User: A phenylalanine on a loop of this target, the AP complex subunit sigma from flowering plants, meets the second helix of a 68-residue minibinder.

Target: MIRAVMVMNTQGKPRLAKFYDFQPPEKQQELIRSVYGGFLCSRAENVSNFVQADAIFGPDTLMVYKHYATLYFVFVFDSSENELAMLDLIQVFVETLDKCFKNVCELDIVFNFSKMHTILDEIIFGGQVLETISAEVMKAVDEITKLEKASNAVTLVPKSVSGWQSR

Starting binder: GPAEDEALFERYFDARQENLYLVAVADFGAGTPQLRRAIEAIDAYMERNRPVIRLAFMRRLRRYQRLQ

What is the evidence about swaps in this binder?

Model: Structures and outcomes alike are computed, not measured, with each swap's effect inferred from how a prediction model rates the interface.

User: Could Leu55Arg cost the binder some grip?

Model: No, the predicted grip stays about the same. Leu55, on the second helix, only grazes target Leu147. Arginine rests against it more fully, without evident benefit, so leucine stays.

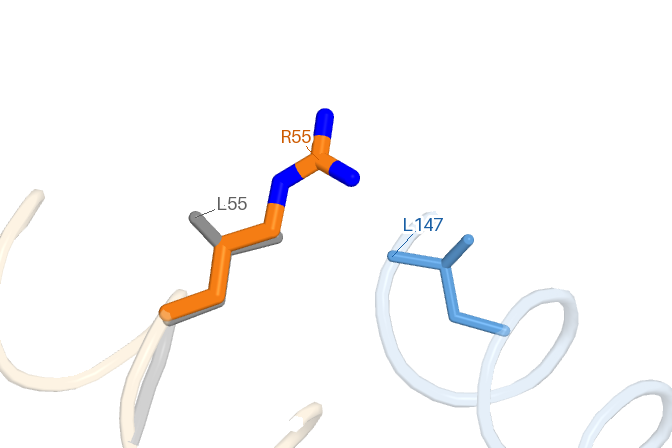
Leu55Arg beside target Leu147, with the old side chain gray, the new one orange and target residues blue. Throughout, dashed lines are the polar contacts of just the one model drawn; only those that persist from model to model count as bonds in the text.

User: Does Phe28Leu, on the first helix, weaken or strengthen the grip?

Model: Neither, the modelled grip is essentially unchanged. Phenylalanine skims target Ile109, while leucine meets target Trp164. Other contacts come and go, and the swap is not kept.

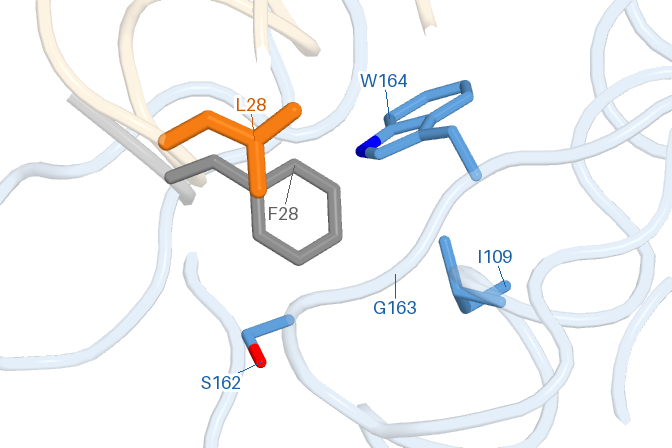
Phe28Leu with target Ile109 and Trp164.

User: Is Arg50Pro expected to keep, gain or lose binding?

Model: It is likely to lose binding. Neither side chain steadily touches the target, but binder Asn49 loses its hydrogen bond to target Asn152. Proline, lacking a backbone amide hydrogen, may disturb the second helix.

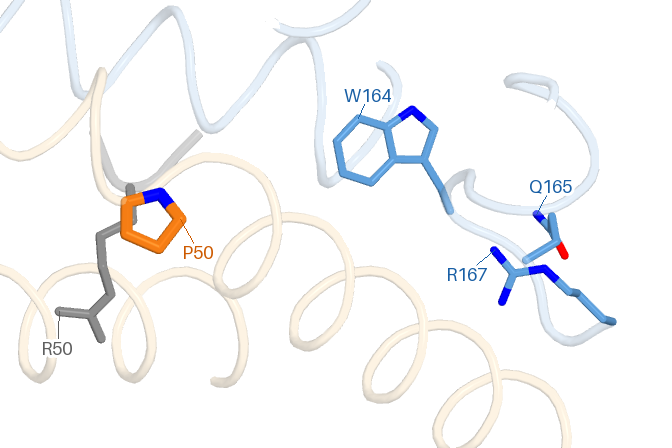
Arg50Pro with target Trp164, Gln165 and Arg167.

User: Does Leu22Arg sacrifice binding strength?

Model: No, predicted strength improves, making this the best design so far. Leu22, on the first helix, lies against target Pro14 and Ile32. Arginine keeps those contacts and adds hydrogen bonds to target Gln28, Gln29 and the Ala17 backbone. Its hydrocarbon stem probably stands in for leucine while its tip reaches polar partners.

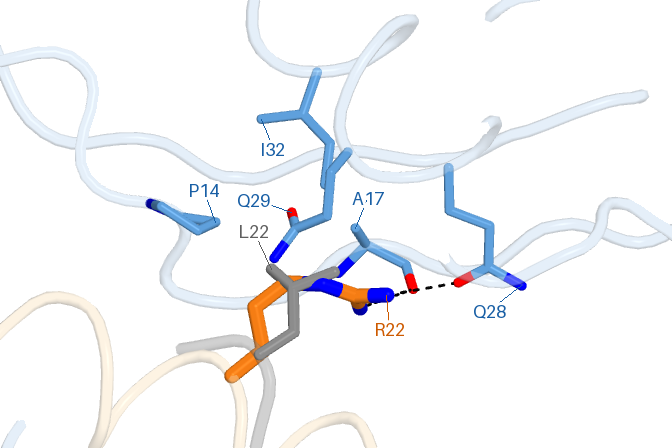
Leu22Arg among target Pro14, Ala17, Gln28, Gln29 and Ile32.

User: With Arg22 carried forward, does Arg60His bind less well?

Model: Yes, less well in the prediction. Arg60, on the second helix, nestles among target Asp121, Glu122, Leu130 and that loop phenylalanine, Phe125, forming a salt bridge with Glu122. Histidine keeps these neighbours, but the bridge becomes a hydrogen bond. Being mostly neutral, it probably suits this acidic patch less.

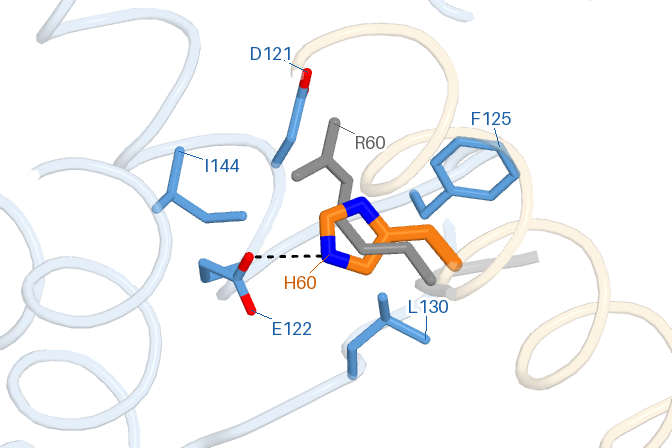
Arg60His among target Asp121, Glu122, Phe125 and Leu130.

User: Is Asn19Met with Arg22Phe a downgrade from the best design so far?

Model: Yes, a predicted downgrade. Both side chains stay against the target, but methionine drops Asn19's hydrogen bond to the target's Ala17 backbone, and phenylalanine drops all of Arg22's hydrogen bonds. The lost polar contacts may explain it, though neither swap can be blamed alone.

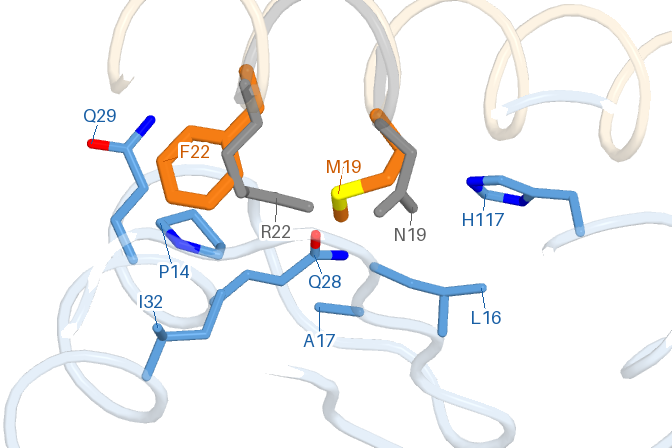
Asn19Met and Arg22Phe with target Pro14, Ala17, Gln29, Ile32 and His117.

User: Could Ala26Ser loosen the binder's hold?

Model: No, the computed hold is much as before. Ala26, on the first helix, sits against target Lys13 and Pro14, whereas serine only brushes them and target Arg15. Either small residue seems acceptable, and alanine stays.

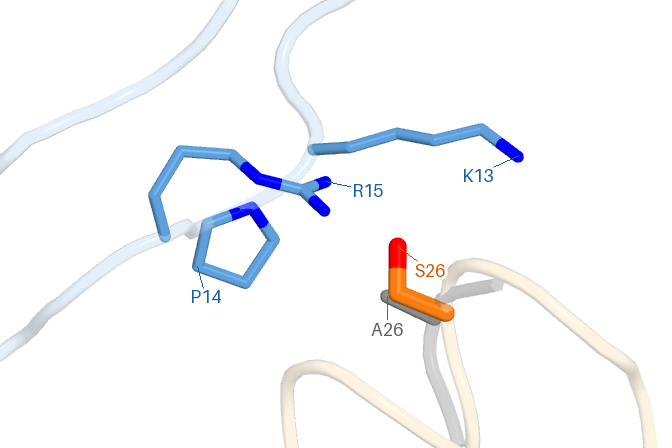
Ala26Ser beside target Lys13, Pro14 and Arg15.

User: Do Arg16His and Arg59Val together weaken or strengthen the grip?

Model: They weaken the predicted grip. On the first helix, histidine still bonds to target Ser114 but loses Arg16's hydrogen bonds to that residue's backbone and to target Thr118. On the second, valine gives up Arg59's salt bridge with target Glu143. Either loss could matter.

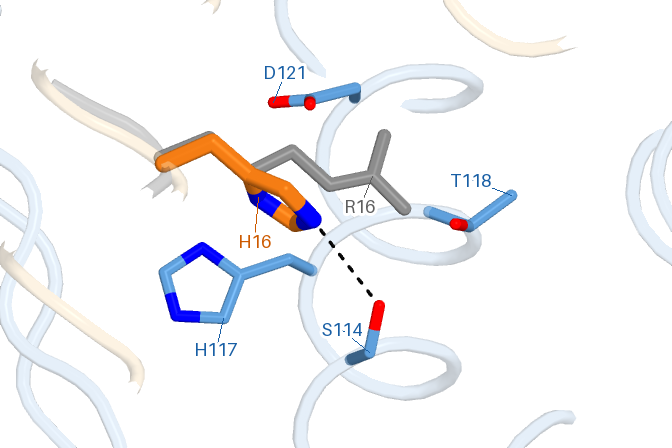
Arg16His with target Ser114, His117 and Thr118.

User: Should Arg22Pro with Arg60Trp keep, gain or lose binding?

Model: This candidate is expected to lose a great deal. Proline forfeits Arg22's hydrogen bonds, hardly reaches the target and may distort the first helix. Tryptophan keeps Arg60's neighbours but trades the salt bridge to target Glu122 for a hydrogen bond. Binder Arg59 and Arg63 now pair with Glu122, without rescuing the design. The swaps' separate effects are unknown.

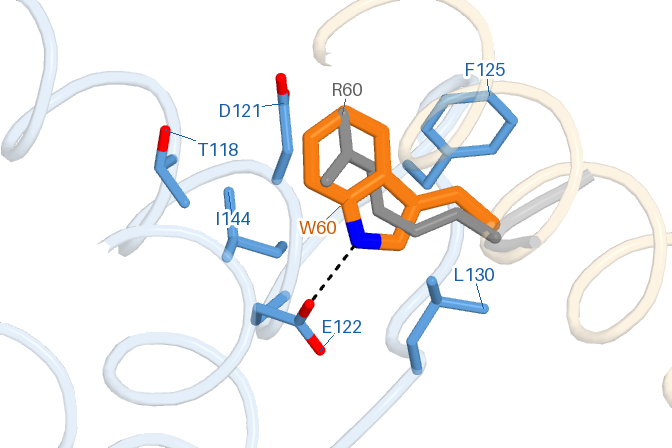
Arg60Trp among target Asp121, Glu122, Phe125 and Leu130.

User: Does Phe28Met give up any strength?

Model: No, modelled strength is preserved. Phe28 has no steady target contact in the best design so far, and methionine merely skims target Ile109. The position appears peripheral, and phenylalanine stays.

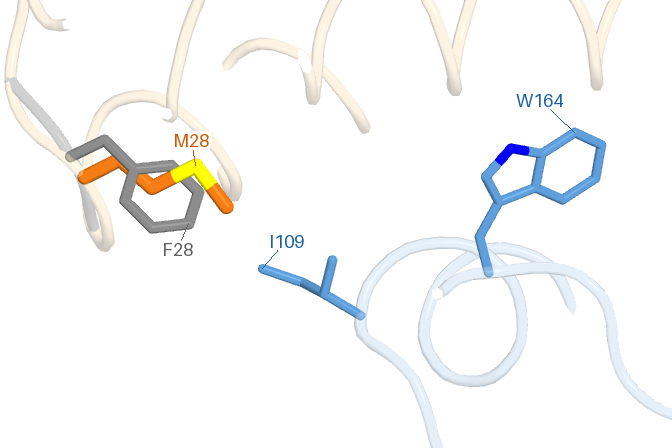
Phe28Met near target Ile109 and Trp164.

User: Does Asp27Ile bind less well than the best design so far?

Model: Yes, it is predicted to bind far less well. Asp27, on the first helix, forms a salt bridge with target Arg15. Isoleucine leans on target Phe113 instead, and binder Arg22, Ala26 and Tyr45 lose contacts too. The charge pair may anchor this stretch in a way that hydrophobic contact cannot.

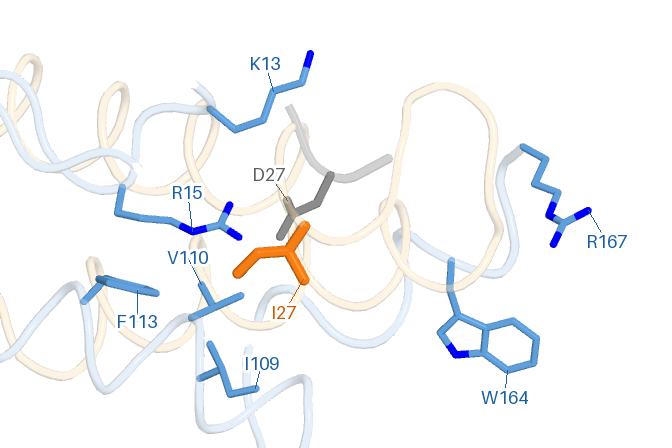
Asp27Ile with target Arg15 and Phe113.

User: Would Arg63Trp count as a downgrade?

Model: Yes, a computed downgrade. Arg63, late in the second helix, lies along target Leu130, bonds to its backbone and forms a salt bridge with target Glu131. Tryptophan keeps only the nonpolar contact, which suggests that bulk cannot replace the polar interactions.

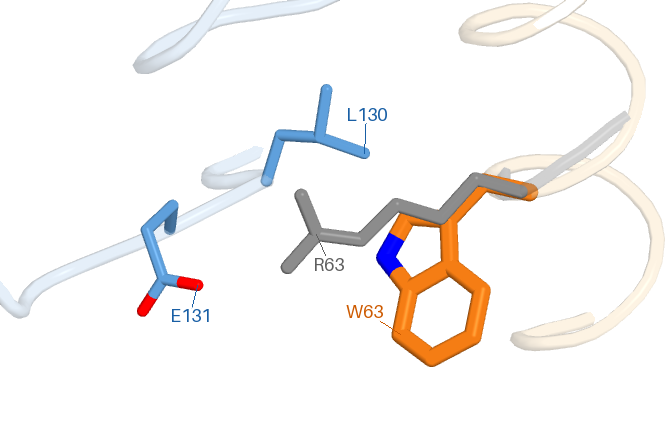
Arg63Trp beside target Leu130 and Glu131.

User: Could Asp27Glu cost some grip?

Model: No, the predicted grip holds about level. Glutamate retains the salt bridge with target Arg15 and also touches target Ile109. Given the isoleucine result, charge seems to matter more than length. Aspartate stays.

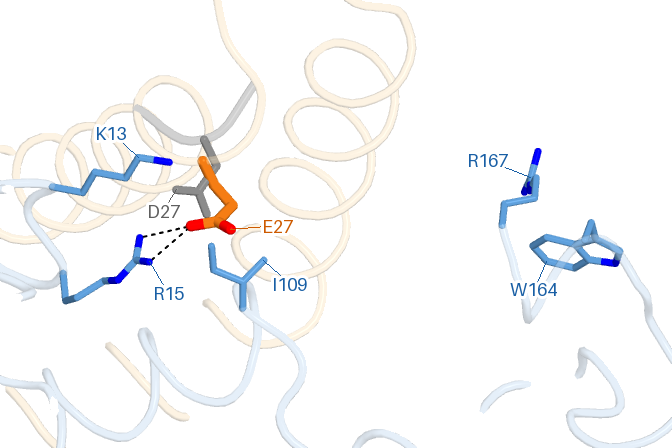
Asp27Glu with target Arg15 and Ile109.

User: Does Asn19Asp with Arg63Lys weaken or strengthen the hold?

Model: It strengthens the modelled hold, and both swaps join the best design so far. Aspartate keeps Asn19's hydrogen bond to the target's Ala17 backbone, adds one to target His117 and touches target Leu16. Lysine loses Arg63's bond to the target's Leu130 backbone but keeps the side-chain contact and the Glu131 salt bridge. The new histidine bond is a plausible contributor, though neither swap is tested alone.

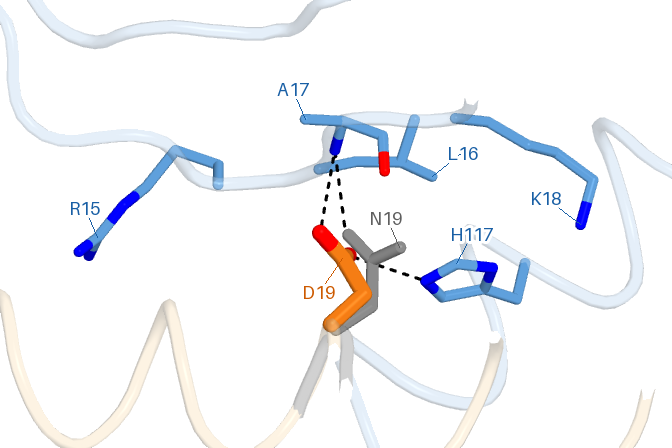
Asn19Asp with target Leu16, Ala17 and His117.

User: On that design, is Leu55Phe expected to keep, gain or lose binding?

Model: It is likely to keep it. Phenylalanine covers target Leu147 more fully than leucine does, but as with arginine, the extra contact brings no clear gain. Leucine stays.

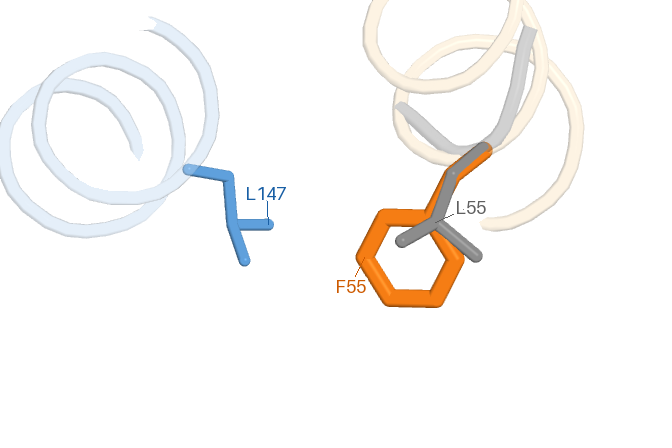
Leu55Phe beside target Leu147.

User: Does Arg60Glu sacrifice strength?

Model: Yes, predicted strength falls sharply. The salt bridge with target Glu122 gives way to neighbouring negative charges, and of the close packing only that with target Phe125 survives. The binder shifts, and its Arg16 loses hydrogen bonds. Repulsion is the likely cause, consistent with a preference for positive charge here.

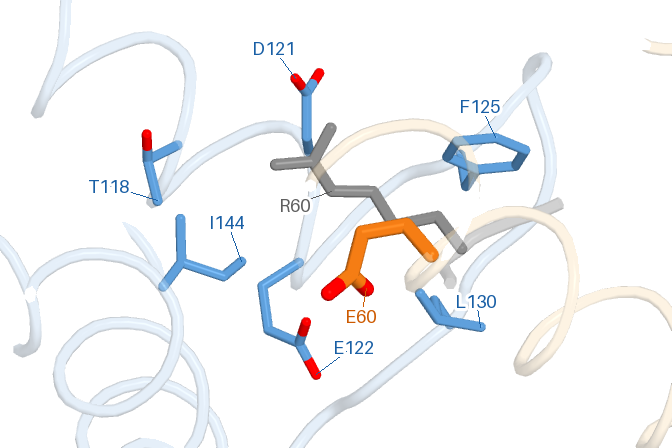
Arg60Glu with target Asp121, Glu122 and Phe125.

User: Which design is best overall?

Model: The one carrying Asn19Asp, Leu22Arg and Arg63Lys. It is predicted to bind far better than the start, with a confidently modelled interface, although among Arg22's hydrogen bonds only the one to target Gln28 persists.

Final binder: GPAEDEALFERYFDARQEDLYRVAVADFGAGTPQLRRAIEAIDAYMERNRPVIRLAFMRRLRKYQRLQ

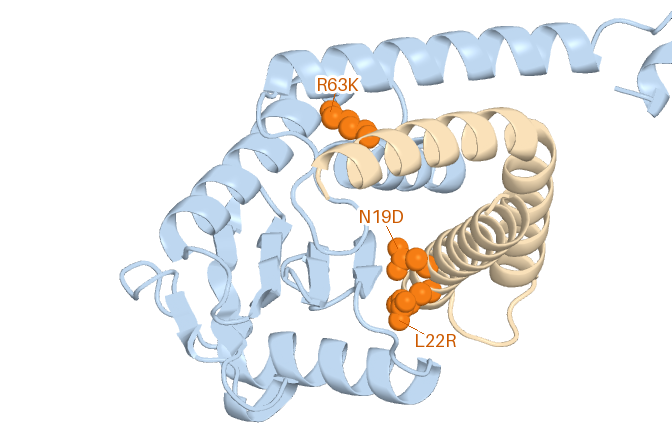
The final complex, with the target pale blue, the binder pale orange and side chains that differ from the start as orange spheres.

User: What does this target want from a binder?

Model: The predictions favor matched charges: an acid at binder position 27 for target Arg15, arginine at 60 for target Glu122, and lysine or arginine at 63 for target Glu131. They also favor arginine at 22, combining nonpolar contact with hydrogen bonding. Less certainly, since these come from paired swaps, they favor aspartate at 19 beside target His117 and arginines at 16 and 59.

Binder Tyr12, Tyr45 and the Phe57, Leu61 and Tyr64 cluster around target Phe125 also carry the modelled interface, but remain untested. Positions 28 and 55 tolerate the alternatives tried, and 26 accepts alanine or serine. The predictions argue against proline within the helices, hydrophobic replacements for charge-paired residues, and an acid at position 60.